Q: A glutamate on one of the target's helices sits cradled by backbone hydrogen bonds from the nanobody's CDR2 loop. The target is a bacterial carrier domain-containing protein.

Target sequence: MDQRTPTSIGKWILFHRQRMKGAGMDEMKEIVLEYIVDEYLDEDEGDEVSYDSPLISSGIVDSFSMVSLKRFLESKYRITLPDEEATPEAFDTVNSICRLVQKHLG

Starting nanobody: QVQLVESGGGMVQPGGSLRLSCAASGFTIRNYSMSWVRRAPGKGPEWVSTIYRHLGTLSYADSVKGRFTISRDNAKNTLYLQMNSLKPEDTALYYCATLSMSRRANRDHWGQGTQVTVSS

This is the structural model for those sequences.
């Protein structure tokens, strides 16, 4: 393996750190959708999911798996999402997730 | 078998321009978010730019905004980085890559890189 090529951990750190500030709503939607596809779906299933696709209510993301999604959002955007706001309804679409995150950006 | 091959690097004077290409085979680039990453001598990797697959949103590191433009040609399965107003600080080995947002889907694909050298 070529030692000049970044590792997957290095790639994660590079991408996430450099992208924590200045992101607009369109970029946020892209990031959140891509995480959902990468974390919860196989490659061939991801073509069927969009910004308004139901995630929790459809069973694509089960309610116990919301913990990892919540942690991803809190880490990526450096926010705290109160448990009473991080509900299955709020997490049910990429659009509603992004509205929740936007509400908590300071 | 997935392969990414960068080309278009070279030596250029400050203020000059280069266009990097990344030819992809074994997958269709329109289905992936594509990125450029660079590694300067003695430094760790630095993210440069991403084109996201869903909306085609473009994103750039602050150090290159206004000077670099990422684009893709889906018919040629090729990613591009147009680099203008080059500075000595842009000297680096430039890689194209697919990005994974999750460790679960961790199929990283990196090219071998193409060298860009900016010096008088």
């Amino acid at each position: 393996m070529d030692q000049r090529t970044p590792t997957s951990i290095g790639k994660w750190i590079l991408f996430h750190r450099q992208r924590m500030k200045g992101a607009g709503m369109d970029e946020m939607k892209e990031i959140v959708l891509e995480y959902i596809v990468d974390e919860y779906l196989d490659e061939d299933e991801g073509d069927e999911v969009s910004y308004d696709s139901p995630l929790i209510s459809s069973g694509i993301v089960d309610s116990f798996s919301m913990v990892s999604l919540k942690r991803f959002l809190e880490s990526k955007y450096r926010i705290t999402l109160p448990d009473e706001e991080a509900t299955p309804e709020a997490f049910d679409t990429v659009n509603s997730i992004c509205r929740l995150v936007q509400k908590h950006l300071g | 078998q997935v392969q990414l091959v960068e080309s278009g690097g070279g030596m250029v004077q400050p203020g000059g321009s280069l266009r990097l290409s990344c030819a992809a085979s074994g997958f269709t680039i329109r289905n992936y978010s594509m990125s450029w990453v660079r590694r300067a001598p003695g430094k760790g990797p630095e993210w440069v730019s991403t084109i996201y697959r869903h909306l085609g949103t473009l994103s750039y590191a602050d150090s290159v905004k206004g000077r670099f433009t990422i684009s893709r040609d889906n018919a040629k399965n090729t990613l591009y980085l147009q680099m203008n107003s080059l500075k000595p600080e842009d000297t680096a080995l430039y890689y194209c890559a697919t990005l994974s947002m999750s460790r679960r889907a961790n199929r990283d694909h990196w090219g071998q890189g193409t060298q860009v050298t900016v010096s008088s």

How should I read the comparisons?

A: Every structure and binding effect here is computed, not measured. Numbering runs sequentially along each chain. Mutations are always in the binder, and each round is judged against the reference, the best design so far.

Q: L55 in CDR2 lies against target D26, E30 and Y51. What's the predicted binding outcome of L55K?

A: An improvement, so it becomes the reference. Lysine leaves D26 but keeps the other contacts, including the backbone hydrogen bond to E30. Its positive charge probably suits these acidic surroundings.

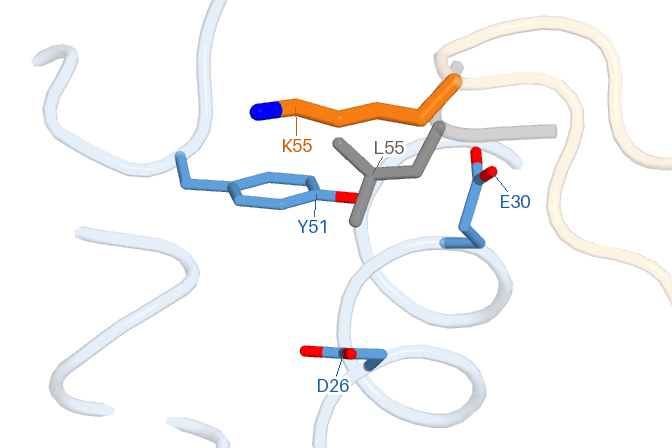
L55K, with the old side chain gray, the new one orange, and target D26, E30 and Y51 blue. Here and below, any dashes link polar atoms that lie close in one sampled model; the discussion ignores those that don't recur across predictions.

Q: In CDR3, L99 touches target F15, and R107 forms a salt bridge with target D38. After L99I and R107K, is the binder predicted to attach better?

A: No, about as before, and the reference stays. I99 meets target I13, K107 only grazes D38, and the shifted pose adds framework contacts. Gains and losses may cancel.

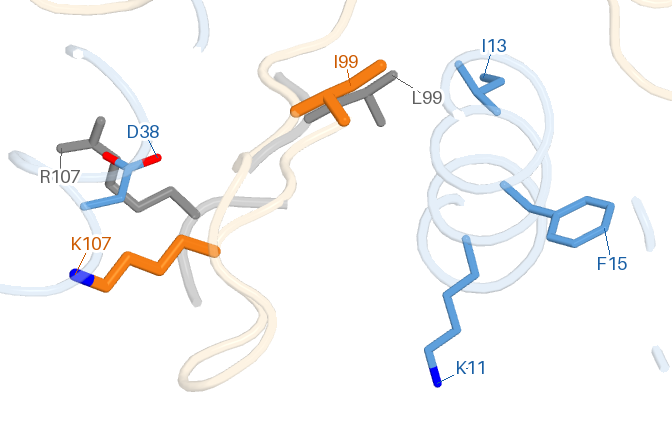
L99I and R107K with target K11, I13, F15 and D38.

Q: H54 touches target L33 and bonds to target E30 through its backbone. Is H54F, with R107P at the salt bridge, a predicted downgrade?

A: No, an upgrade, and both carry forward. F54 additionally reaches target E34 and V37. The pose shifts, two hydrogen bonds elsewhere go, and P107 has no lasting contact. Broader helix coverage may outweigh those losses, though this round cannot separate the mutations.

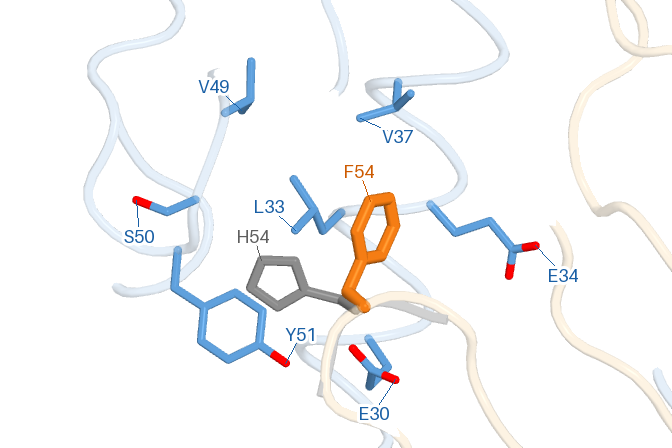
H54F with target E30, L33, E34 and V37.

Q: Does F54H alone, returning histidine to that patch, cost any predicted binding?

A: Yes, binding is lost, so F54 stays. Histidine retains only target L33. This isolates a benefit from phenylalanine, whose larger, nonpolar ring probably covers the patch better.

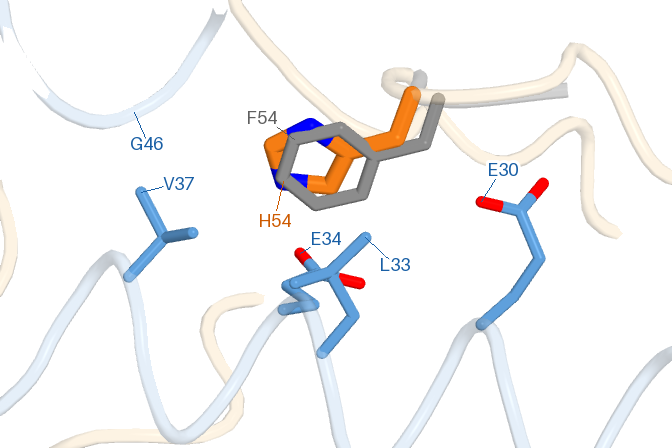
F54H with target E30, L33, E34 and V37.

Q: L99 now just brushes target E34. If L99F were made with F54V on the helix patch, would you expect a stronger or weaker binder?

A: Much weaker, with no reliable pose to inspect. Valine may be too short for the patch, but either mutation could be responsible.

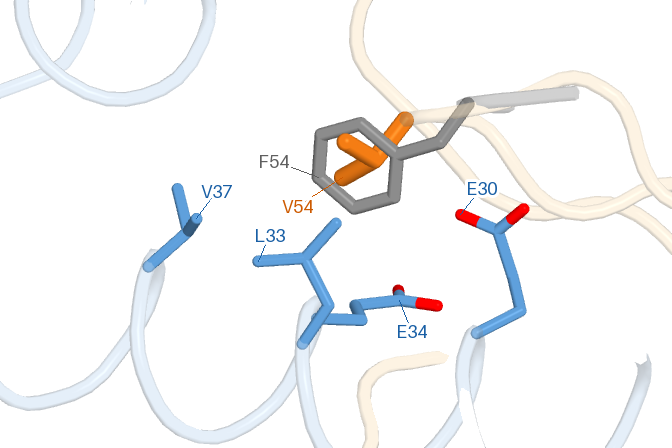
F54V with target E30, L33, E34 and V37.

Q: At the same two positions, what's the predicted outcome of F54M with L99R?

A: A large reduction. Again the binder cannot be placed with confidence, so contacts offer no explanation.

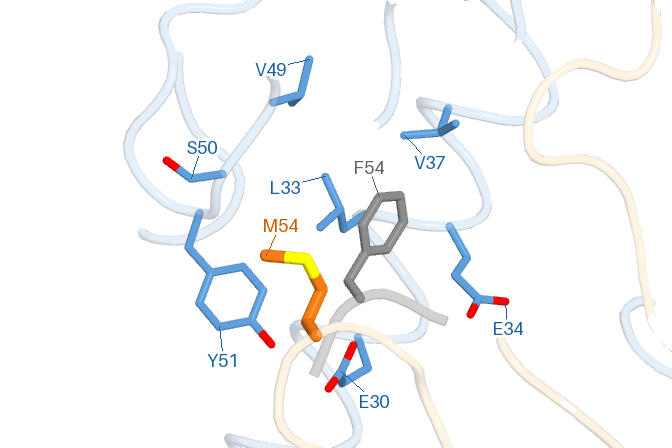
F54M with target E30, L33, E34, V37 and Y51.

Q: Y52 hydrogen-bonds to target E27 and rests against it, E30 and I31. After Y52N, is attachment predicted to improve?

A: No, it attaches far less well, and the pose is uncertain. Asparagine is presumably too small to replace the ring's packing and reach.

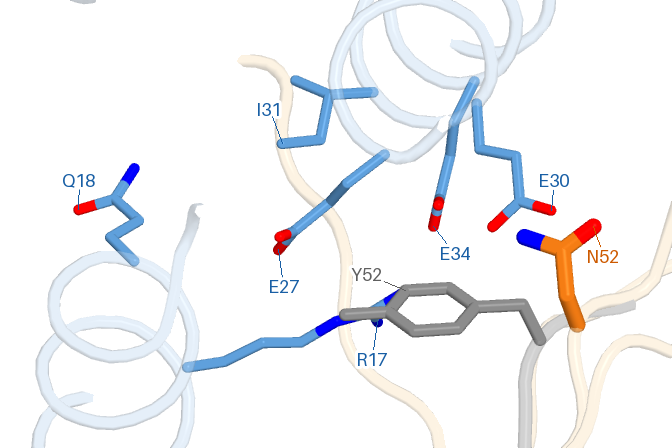
Y52N with target E27, E30, I31 and E34.

Q: Should F54M by itself, replacing the ring on target L33, E34 and V37, count as a predicted downgrade?

A: Yes, a downgrade. Methionine touches target E30, L33 and E34 but misses V37. The pose shifts and binder R53 gains a salt bridge to E34, yet a flexible chain seems a poor substitute for the ring.

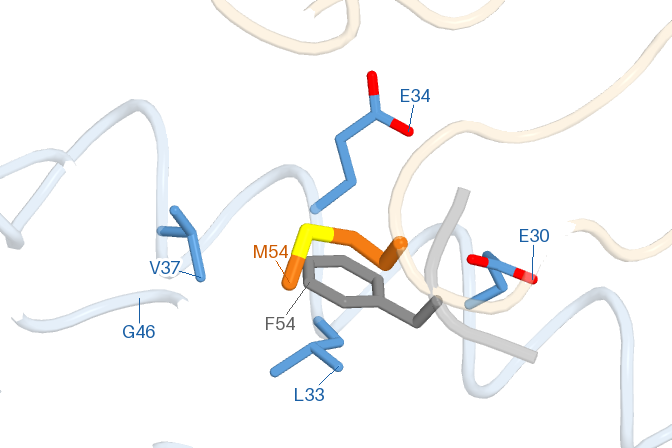
F54M with target E30, L33, E34 and V37.

Q: Y52 bonds to target E27, while K55 lies on target E30 and Y51. Do Y52F and K55L together cost anything?

A: Yes, predicted binding is lost. F52 keeps target E30 and I31 but loses E27, while L55 keeps lysine's contacts. The missing hydroxyl and missing charge could both matter, though only leucine's disadvantage has been seen alone.

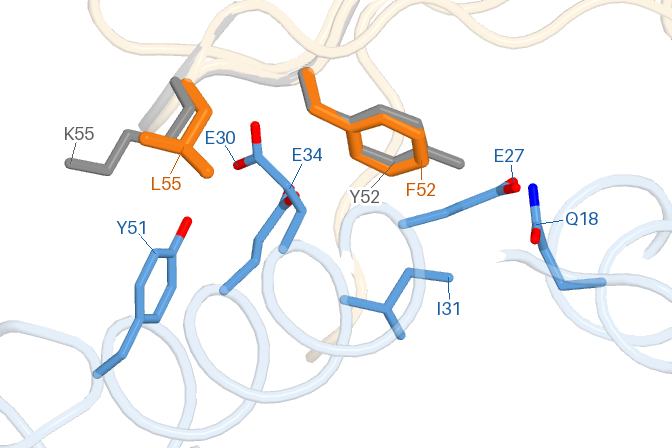
Y52F and K55L with target E27, E30, I31 and Y51.

Q: S100 scarcely reaches target D38. With S100E, plus K55E beside target E30, would you expect a stronger or weaker binder?

A: Much weaker, and no dependable pose emerges. Adding negative charges near acidic target residues plausibly causes repulsion.

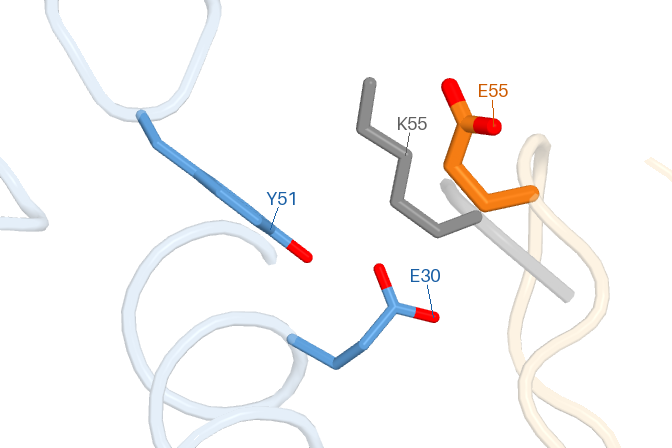
K55E laid onto the earlier design's pose, with target E30 and Y51.

Q: S102 contacts target D38 and hydrogen-bonds to target E39. What's the predicted outcome of S102L, together with K55N beside target E30?

A: A large reduction, without a trustworthy pose. The pair removes a hydroxyl and a positive charge, either of which may matter on this acidic surface.

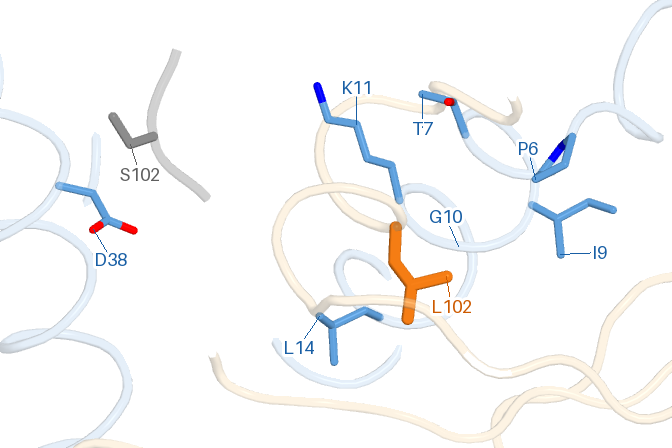
S102L laid onto the earlier design's pose, with target G10, K11, L14 and D38.

Q: R103 bonds to target E39 through its backbone, and P107 has no stable partner. After R103S and P107R, is the binder predicted to attach better?

A: Yes, far better, and this becomes the reference. S103 keeps the backbone bond and adds a side-chain bond to E39. Binder R53 gains a salt bridge to target E34, M101 meets target F15, and S102 bonds to the backbone of target D38. R107 still lacks a steady contact, but removing proline may free the loop, so neither mutation gets sole credit.

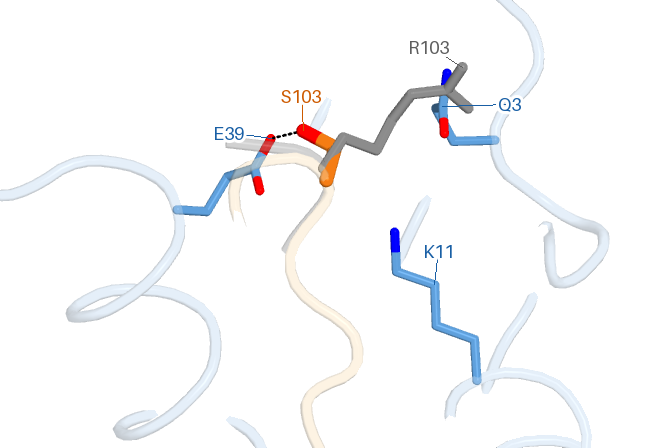
R103S with target Q3, K11 and E39.

Q: L99 now rests on target L14, and S102 bonds to target K11, D38 and E39. Is L99N with S102T a predicted downgrade?

A: Yes, a large one. The pose shifts, N99 moves to target R17, and T102 touches D38 and E39 without serine's hydrogen bonds. Lost nonpolar packing or crowding by threonine's methyl could explain it.

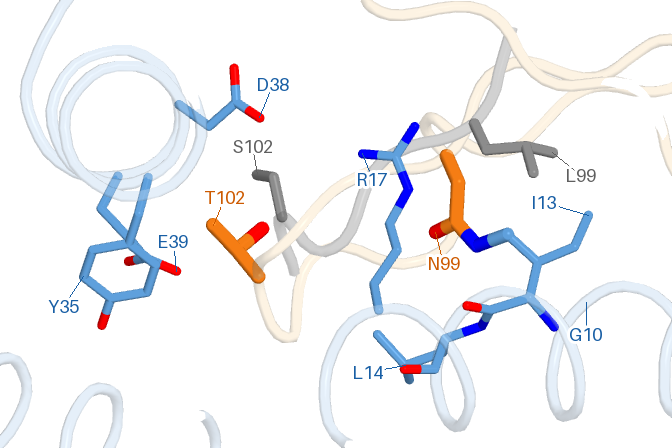
S102T and L99N with target L14, R17, D38 and E39.

Q: T57 touches target D26 and E27 and holds target E30 through both backbone and side chain. Does T57K, with L99I beside target L14, cost anything?

A: Yes, much predicted binding is lost. In a shifted pose, K57 keeps only E27 and I99 meets target K11. Binder G56 loses its E30 bond, and R53 its bridge to target E34. Positive charge apparently cannot replace threonine's close fit, although L99I may contribute.

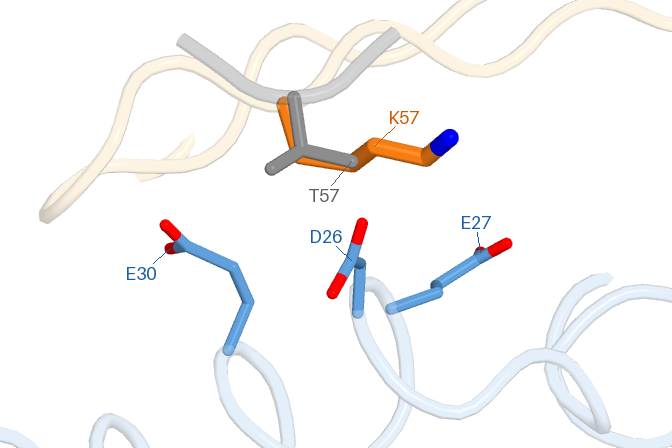
T57K with target D26, E27 and E30.

Q: F54 covers target L33, E34 and V37, and S103 bonds to target E39. With F54L and S103P, would you expect a stronger or weaker binder?

A: Much weaker. Leucine keeps the ring's contacts, but P103 only skims target Y35 and E39, and binder M101 leaves target F15 and F72. Proline lacks both serine's hydroxyl and its backbone NH, making it the likelier cause, though it is not isolated.

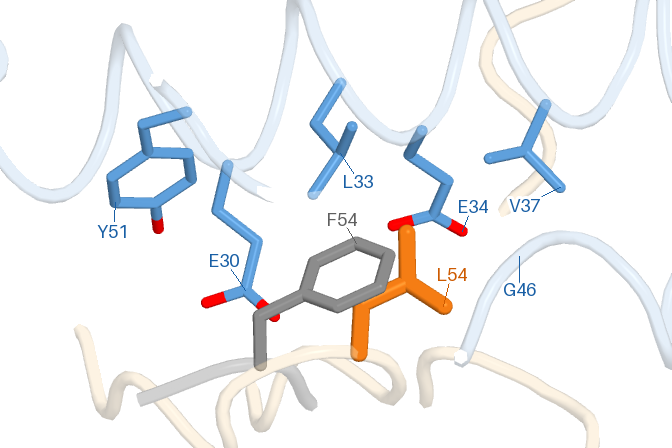
F54L with target E30, L33, E34 and V37.

Q: S33 in CDR1 hydrogen-bonds to target E34, as Y52 does to target E27. What's the predicted outcome of S33T with Y52W?

A: A large reduction. T33 keeps its bond, while W52 trades E27 for packing against E34, and binder L99 loses target L14. The bulkier ring may unsettle the fit, but threonine cannot be cleared.

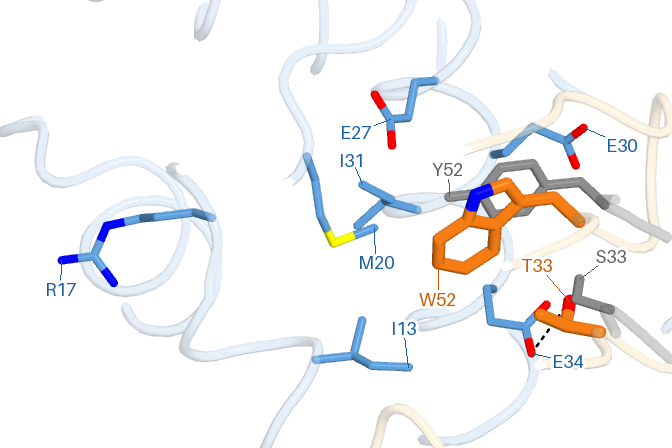
Y52W and S33T with target E27, E30, I31 and E34.

Q: Which design comes out best overall?

A: The one carrying H54F, L55K and R103S, with position 107 back to its starting arginine. It is predicted to bind far better than the start, with a confidently modelled interface.

Final sequence: QVQLVESGGGMVQPGGSLRLSCAASGFTIRNYSMSWVRRAPGKGPEWVSTIYRFKGTLSYADSVKGRFTISRDNAKNTLYLQMNSLKPEDTALYYCATLSMSSRANRDHWGQGTQVTVSS

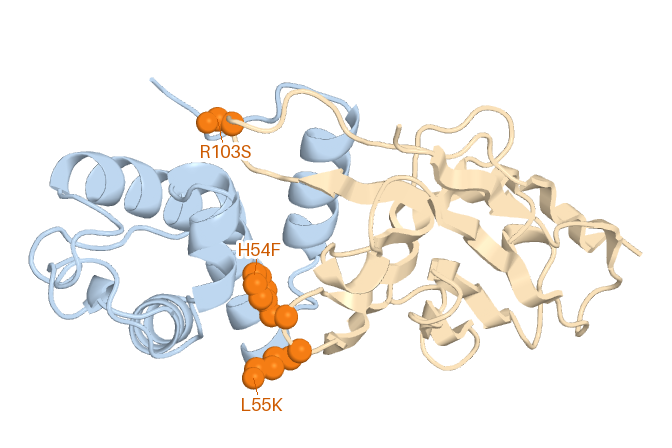
The whole final complex, with the target pale blue, the binder pale orange and side chains that differ from the start as orange spheres.

Q: What does this target want from a binder?

A: The predictions favor a CDR2 whose backbone, from positions 54 to 57, grips target E30. They prefer tyrosine at 52 to reach target E27, phenylalanine at 54 over target L33 and V37, lysine at 55 near the acidic surface, and probably threonine at 57.

In CDR3, they favor small hydrogen-bonding serines at 102 and 103 against target D38 and E39. In the best model, nonpolar L99 and M101 meet target L14, with M101 also on target F15 and F72, while framework residues cover target I13.

They disfavor shrinking Y52 or replacing F54. On the less certain evidence of paired mutations, they also argue against acids at 55 and 100, tryptophan at 52, lysine at 57, larger side chains at 102 and proline at 103.